User: Here is a target, UPF0102 protein SAMN05421659_11636 from Bacillota (possibly one domain of it), and an antibody Fv. How does the starting design sit?

Target: MALNKRVIGAIWEQAAINYLKNIGYEILETNYRCRIGEIDIIAKDEEYFVFIEVKYRKTSFMGDPFDAINSKKQNTIRKTASYYLLCHNLGENTPCRFDAVGILGITITLIKDAF

Starting design: VH: QVQLQQPGAELVKPGASVKLSCKASGYTFTDSAMHWVKQRPGRGLEWIGRIVPLLGTTKYNEKFKSKATLTVDKPSSTAYMQLSSLTSEDSAVYYCAREDHVDTPDFYYWGQGTTLTVSS VL: QAVVTQESALTTSPGETVTLTCRSSTGAVTKANYANWVQEKPDHLFTGLIGGKLARMPGVPARFSGSLIGDKAALTITGAQTEDEAIYFCALRINRGYVFGGGTKLTVL

A model of the two together, with the target as the first chain:
């Protein structure tokens, strides 16, 4: 059975959300979008505003468990995060970081401060 | 035991490029991040940037964004820093330092440093 | 353009308690700055002492402790030893990168 990519993405993003909540993150927004770009998950981890990219990989063999997040995507996420902070009246010194969640099959891996 | 092996010295000419290496052993290379730090006499330490080997993602000090390129070779557990368009200002000792990004950043393990001399 | 400032030099004696400080030009140093303390001994021998959550690194003597005091990060050596004569750098996470201080040369006489 072939599900469309949007449905499959939503299933795996929800798995990432559940994982993050279980380890103590407070989820603030999901699928944040603006004219600049989009961010999969925005959360709070202690003092940090955390902007999270979710990557799903089906296969566990013959390759790198992660594809690199290319520099263009990184820059877009960073700009989108800056816009989010501005819109919420948060200053330049607001602690923030960019995490990556990799899902390989059923295994979820969190890389804090990934980019 | 964790070790970060760097060549002791490199001598290069102005205008050239050099690729400095940092071979890691004693831990799982993809479980950590690798930082690069510059030390000039009397100038303290300058953070150049960081690479996450698992993802290949990088962060740079803005001052070094046009100067340094960080890469890794996962099979050999080796981090690299390429420095381009070398000038005398690039003469310094360059260190790699391991950060454990699984929980809390720390700079516990350092390489012995590579002394780069840029001279005509 | 952040600047991290440390005392340039301090002198102490064996058995004394000495505190080194680390200040940020961007404001108060908090837990979010993940202050690290690193020791440099002769011939460029660098070793981490205190990690970003103010914990001692493996094998570091108990006389070294990291804390936040007022608006600064602090490294306290309780009962200094002659072997503690070294240069001590702090590093702070600022704007998604790290900024090192200028280093404090500690002399133990």
């Amino acid at each position: 059975m072939a599900l469309n990519k949007r449905v499959i993405g939503a299933i795996w993003e929800q798995a990432a959300i559940n994982y993050l909540k279980n380890i103590g993150y407070e989820i603030l927004e999901t699928n944040y979008r603006c004219r600049i770009g989009e961010i999969d998950i925005i959360a709070k981890d202690e003092e940090y505003f955390v902007f999270i990219e979710v990557k799903y990989r089906k296969t566990s063999f013959m390759g790198d468990p992660f594809d690199a997040i290319n520099s263009k995507k990184q820059n877009t996420i960073r700009k989108t995060a800056s816009y989010y902070l501005l819109c919420h009246n948060l200053g330049e010194n607001t602690p923030c970081r960019f995490d990556a969640v990799g899902i390989l099959g059923i295994t979820i891996t969190l890389i804090k401060d990934a980019f | 035991q964790v070790q970060l092996q760097q060549p002791g010295a490199e001598l290069v000419k102005p205008g050239a490029s050099v690729k400095l290496s940092c071979k890691a052993s004693g831990y799982t290379f993809t479980d950590s991040a690798m930082h690069w730090v510059k030390q000039r006499p009397g100038r303290g330490l300058e953070w150049i940037g960081r690479i996450v080997p698992l993802l290949g993602t990088t962060k740079y000090n803005e001052k070094f964004k046009s100067k340094a390129t960080l890469t890794v070779d996962k099979p050999s557990s080796t981090a690299y820093m390429q420095l381009s368009s070398l000038t005398s200002e690039d003469s310094a000792v360059y260190y790699c330092a391991r950060e454990d990004h699984v929980d809390t950043p720390d700079f516990y393990y350092w390489g012995q440093g590579t002394t780069l001399t840029v001279s005509s | 353009q952040a600047v991290v400032t440390q005392e340039s030099a301090l002198t102490t004696s064996p058995g004394e308690t000495v505190t080194l400080t680390c200040r940020s030009s961007t404001g108060a140093v908090t837990k979010a700055n993940y202050a690290n303390w690193v020791q440099e001994k002769p011939d460029h021998l660098f070793t981490g002492l205190i990690g970003g959550k103010l914990a001692r690194m493996p094998g570091v003597p108990a006389r070294f402790s990291g804390s936040l005091i007022g608006d600064k990060a602090a490294l306290t050596i309780t009962g200094a030893q002659t072997e503690d004569e070294a240069i001590y750098f702090c590093a702070l996470r600022i704007n998604r990168g790290y900024v090192f201080g200028g280093g404090t040369k500690l002399t133990v006489l």

Model: The structures and outcomes here are all predictions, with no measured affinities behind them. Numbering is sequential along each chain, and residues without a chain label are the target's.

In CDR-H2, heavy-chain Leu54 and Leu55 cover Phe66 and Ile111. Heavy-chain Arg50 and Thr57 hydrogen-bond to the backbone of Asp113 and Ala114, respectively, and heavy-chain Lys59 forms a salt bridge with Asp113. Light-chain Ala32 and Tyr34 rest against Tyr48, while light-chain Arg93 bonds to Tyr48, Asp113 and the Cys96 backbone.

User: What happens with heavy-chain T57Y and light-chain R93H?

Model: The pair ranks lower, so the start remains the working design. Heavy-chain Tyr57 reaches Ala100 but gives up threonine's Gln74 contact and hydrogen bond to Ala114. Light-chain His93 keeps only a hydrogen bond to Asp113. The pose also shifts, and neither mutation can be blamed alone.

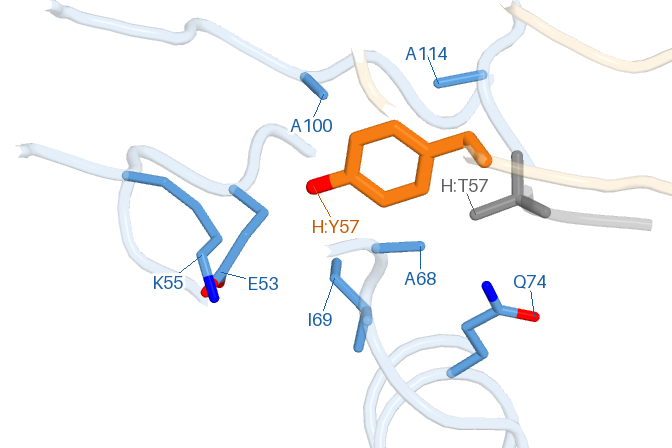
Heavy-chain T57Y near target Gln74, Ala100 and Ala114, with the old side chain gray, the new one orange and target residues blue. Here and below, any dashes link polar atoms that lie close in one sampled model; the text follows the consensus of the predictions, so the two can differ.

User: And heavy-chain H101N with light-chain R93D?

Model: Predicted binding is greatly reduced, and the model cannot place the antibody reliably. Heavy-chain His101 had leaned on Ile111. An aspartate at light-chain 93 would bring negative charge toward Asp113, where arginine supplied a positive partner, so repulsion is a plausible contributor.

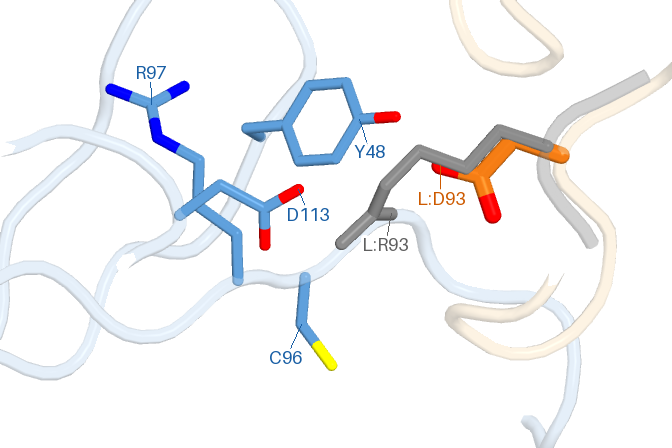
Light-chain R93D, laid onto the earlier pose, with target Tyr48, Cys96, Arg97 and Asp113.

User: How about heavy-chain L54K and L55N plus light-chain R93Y?

Model: This variant ranks far lower, with no trustworthy pose. Both leucines over Phe66 and Ile111 become polar, and tyrosine cannot reproduce the salt bridge to Asp113. Losing hydrophobic cover and a charge pair together may explain the drop.

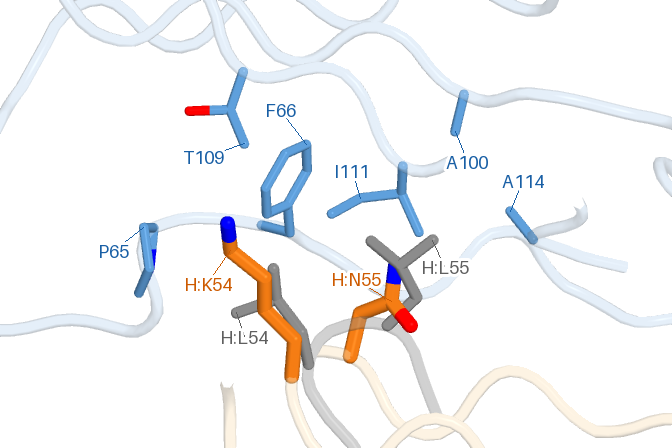
Heavy-chain L55N and L54K, laid onto the earlier pose, near target Phe66, Ile111 and Ala114.

User: What does heavy-chain T28N do?

Model: Predicted binding is essentially unchanged, and the starting design stays. Neither residue at this CDR-H1 position holds a lasting target contact. Light-chain Arg93 loses its bond to the Cys96 backbone at no evident cost.

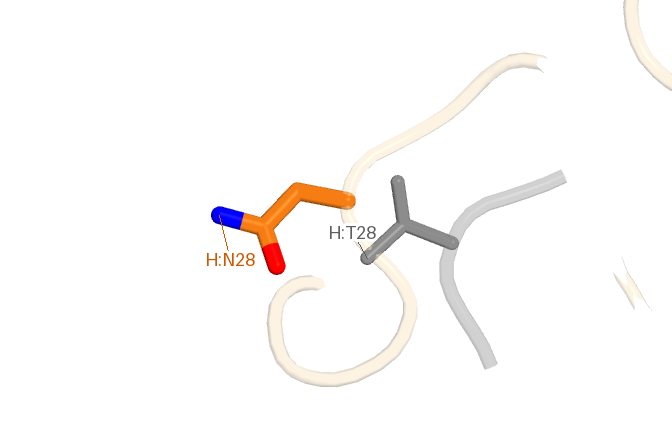
Heavy-chain T28N, with no target residue close enough to draw.

User: What about heavy-chain L54R and H101N with light-chain T26S?

Model: Predicted affinity is higher, and this becomes the working design. Heavy-chain Arg54 keeps leucine's contacts with Phe66 and Ile111 and adds a salt bridge to Asp64. Arginine can lay its hydrocarbon stem along a greasy surface while its tip reaches an acid.

Heavy-chain Asn101 gives up histidine's packing against Ile111 and just grazes Lys112, while light-chain Ser26 loses a faint touch on Asn93. The new salt bridge is the likeliest benefit, though this round does not isolate it.

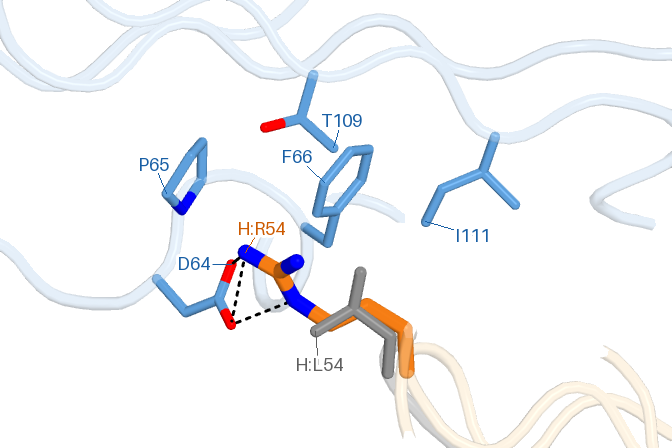
Heavy-chain L54R beside target Asp64, Phe66 and Ile111.

User: Suppose it takes heavy-chain V52S and L55K and light-chain R93K?

Model: By the model, it is much less likely to bind, and no dependable pose emerges. Heavy-chain Val52 had only brushed the target, but heavy-chain Leu55 lay against Phe66 and Ala114, a poor setting for lysine's charge. At light-chain 93, lysine stays positive but offers fewer hydrogen-bond donors for Tyr48 and Asp113. Any of these might contribute.

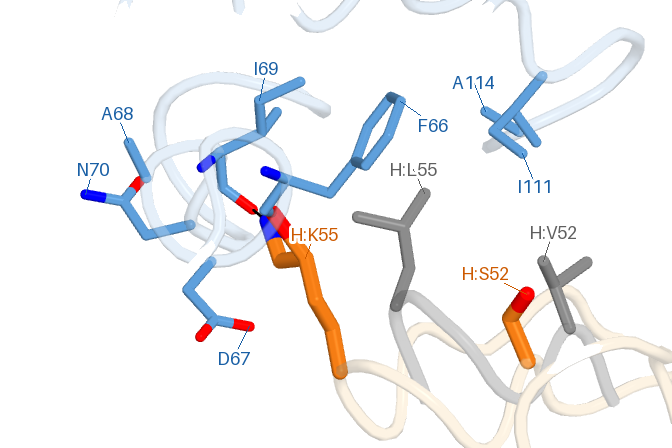
Heavy-chain L55K and V52S near target Phe66, Ile69, Ile111 and Ala114.

User: And heavy-chain V102G alone?

Model: It ranks higher and is carried forward. The contacts do not explain why: valine and glycine both just skim Lys112, and light-chain Arg93 loses some packing against Tyr48. Glycine may let CDR-H3 adopt a more comfortable backbone shape.

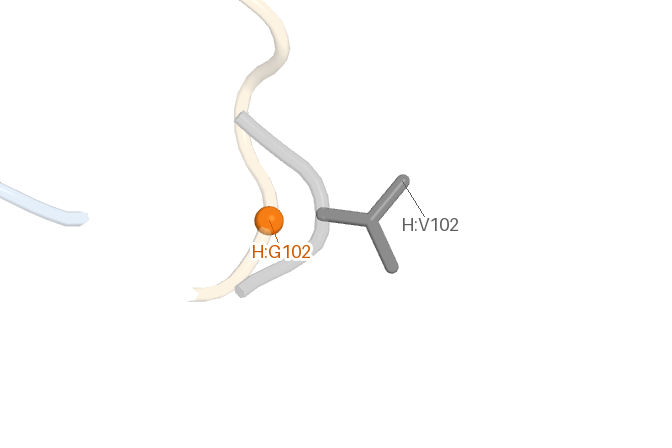
Heavy-chain V102G, with no target residue near enough to show.

User: How does heavy-chain L55S fare?

Model: Predicted affinity is far lower. Leucine fitted against Phe66, Ile111 and Ala114, whereas the small, polar serine hardly reaches Phe66. New contacts from heavy-chain Val52 to Ile111 and heavy-chain Lys59 to Phe115 do not compensate. As a lone mutation, this is good evidence that the position needs hydrophobic bulk.

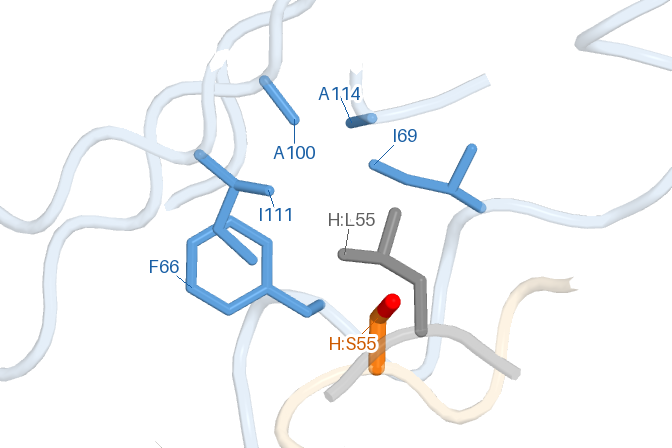
Heavy-chain L55S amid target Phe66, Ile69, Ile111 and Ala114.

User: What about heavy-chain R50H?

Model: Predicted binding is reduced. Arginine donated a hydrogen bond to the Asp113 backbone, while histidine only brushes Asp113 and Ala114. It is shorter and mostly neutral, so it probably lacks both the reach and the charge that suit this spot.

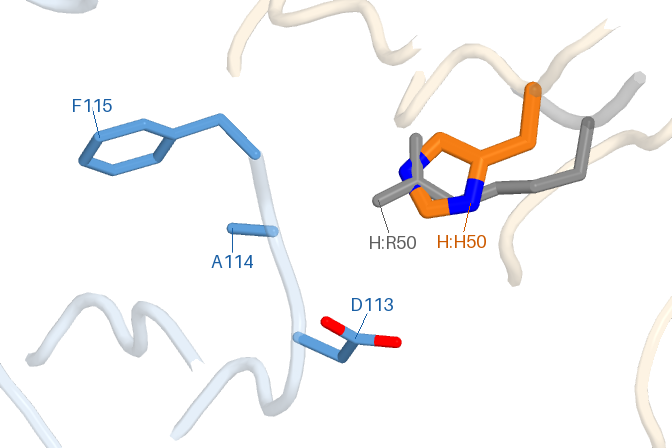
Heavy-chain R50H beside target Asp113, Ala114 and Phe115.

User: And heavy-chain R54K with light-chain R93L and R96A?

Model: Together they rank lower. Heavy-chain Lys54 still lies along Phe66 and Ile111 but misses the salt bridge to Asp64. Light-chain Leu93 cannot make arginine's polar bonds to Tyr48 and Asp113. Light-chain Ala96 removes a positive charge near Arg78, and heavy-chain Arg50 gains a salt bridge to Asp113, but the losses apparently outweigh both.

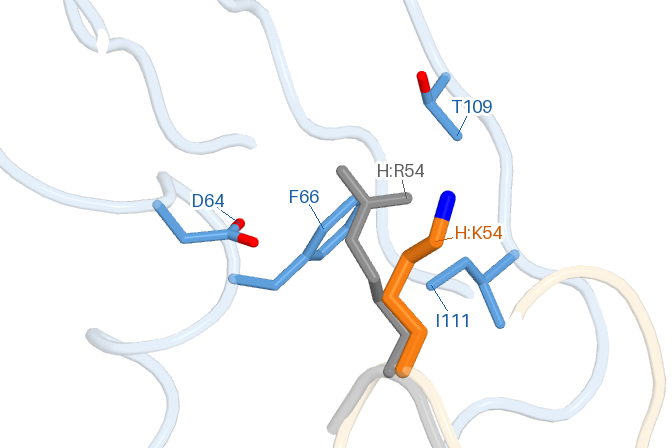
Heavy-chain R54K with target Asp64, Phe66 and Ile111.

User: What comes of heavy-chain R54W and N101V plus light-chain R93K?

Model: The combination is far less likely to bind, by the model. Heavy-chain Trp54 keeps Ile111 but trades Asp64 and Phe66 for Arg57, Phe61 and Gly102, and heavy-chain Leu55 also loses Phe66. Heavy-chain Val101 drops asparagine's faint contacts, while light-chain Lys93 holds Asp113 but not Tyr48. The bulky ring may disrupt the fit around Phe66, though its share is uncertain.

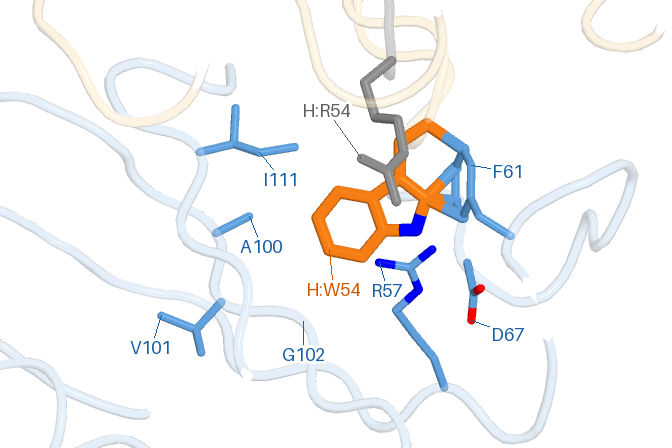
Heavy-chain R54W near target Arg57, Phe61, Gly102 and Ile111.

User: How do heavy-chain L55F and light-chain A32G compare with the working design?

Model: Their predicted affinity is lower. Heavy-chain Phe55 retains all of leucine's partners and adds Ala100. Light-chain Gly32, however, loses alanine's packing against Tyr48 and Pro95 and its backbone hydrogen bond to Tyr48. The contacts point toward the glycine, but phenylalanine is not tested separately.

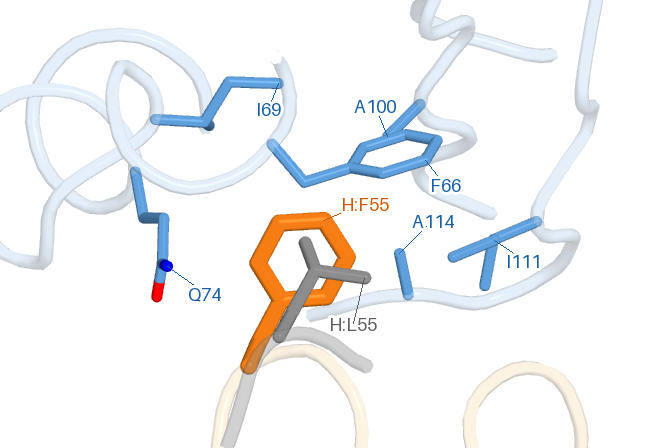
Heavy-chain L55F among target Phe66, Ala100, Ile111 and Ala114.

User: What about light-chain K31R and R93H?

Model: Predicted binding is improved, and both join the working design. Light-chain Arg31 forms a salt bridge with Glu46, where lysine only grazed Glu47. Light-chain His93 keeps the hydrogen bond to Tyr48 and gives up the salt bridge to Asp113, while heavy-chain Arg50 gains one there. Light-chain Arg96 no longer sits close to the like-charged Arg78, though heavy-chain Leu55 loses Ile111.

R93H also appears in the lower-ranking pair with heavy-chain T57Y, so histidine is compatible with a gain without being its established cause.

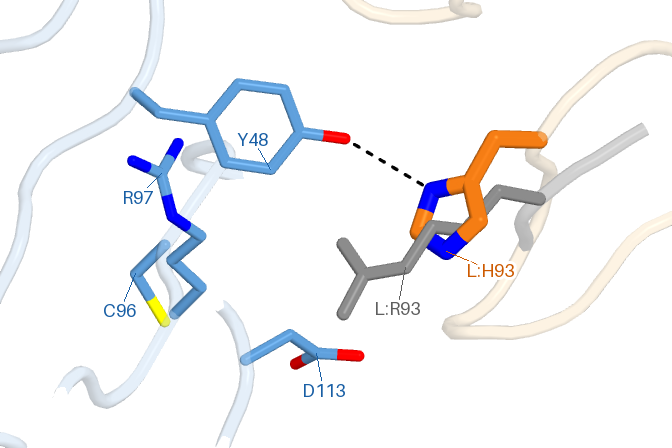
Light-chain R93H with target Tyr48, Cys96, Arg97 and Asp113.

User: And light-chain R31K, A32I and Y34R?

Model: That set ranks lower and is not kept. Light-chain Lys31 loses the salt bridge to Glu46. Light-chain Ile32 preserves the contacts with Tyr48 and Pro95, but not Glu47. Light-chain Arg34 gives up tyrosine's packing against Tyr48 and hydrogen bond to Arg97, a neighbor that might repel it. The bonds from light-chain His93 to Tyr48 and heavy-chain Gly102 to Lys112 also disappear.

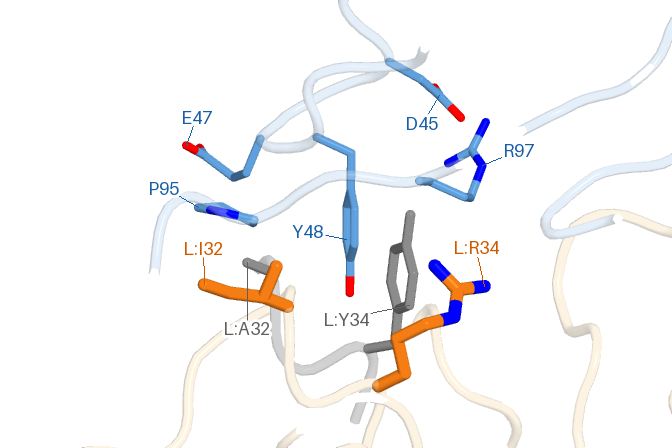
Light-chain A32I and Y34R near target Glu47, Tyr48, Pro95 and Arg97.

User: Which design comes out best overall?

Model: The one carrying heavy-chain L54R, H101N and V102G with light-chain T26S, K31R and R93H. It ranks far higher than the start, and its interface is predicted with confidence.

Final design: VH: QVQLQQPGAELVKPGASVKLSCKASGYTFTDSAMHWVKQRPGRGLEWIGRIVPRLGTTKYNEKFKSKATLTVDKPSSTAYMQLSSLTSEDSAVYYCAREDNGDTPDFYYWGQGTTLTVSS VL: QAVVTQESALTTSPGETVTLTCRSSSGAVTRANYANWVQEKPDHLFTGLIGGKLARMPGVPARFSGSLIGDKAALTITGAQTEDEAIYFCALHINRGYVFGGGTKLTVL

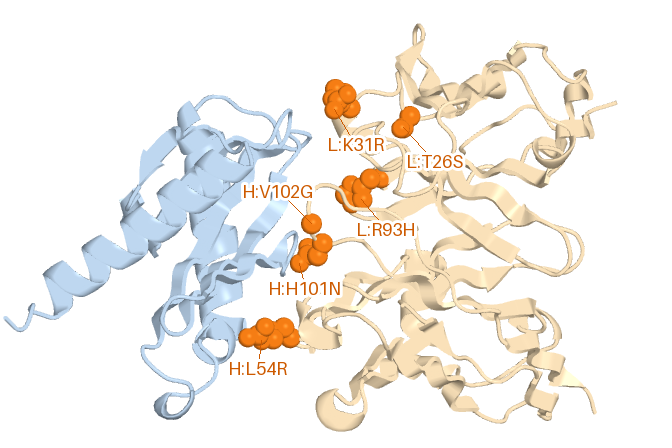
The whole final complex, with the target pale blue, the binder pale orange and side chains that differ from the start as orange spheres.

User: So what does this target want from a binder?

Model: The predictions favor hydrophobic cover bordered by well-placed positive charges. The clearest evidence, from single mutations, supports leucine over serine at heavy-chain 55, arginine over histidine at heavy-chain 50, and glycine over valine at heavy-chain 102. In the final model, heavy-chain Leu55 sits against Ile69 and Ala114, heavy-chain Arg50 and Lys59 pair with Asp113, and the backbones of heavy-chain Gly102 and Asp103 bond to Lys112.

Combined mutations suggest arginine at heavy-chain 54, spanning Phe66, Ile111 and Asp64, and at light-chain 31, reaching Glu46. Lysine makes neither salt bridge. They also support keeping heavy-chain Thr57 bonded to Ala114, and surrounding Tyr48 with light-chain Ala32, Tyr34 and a hydrogen-bonding side chain such as histidine at light-chain 93.

Above all, the predictions argue against small or polar residues at heavy-chain 55. More tentatively, they disfavor tryptophan at heavy-chain 54, an acid facing Asp113, and changes that loosen the hold on Tyr48.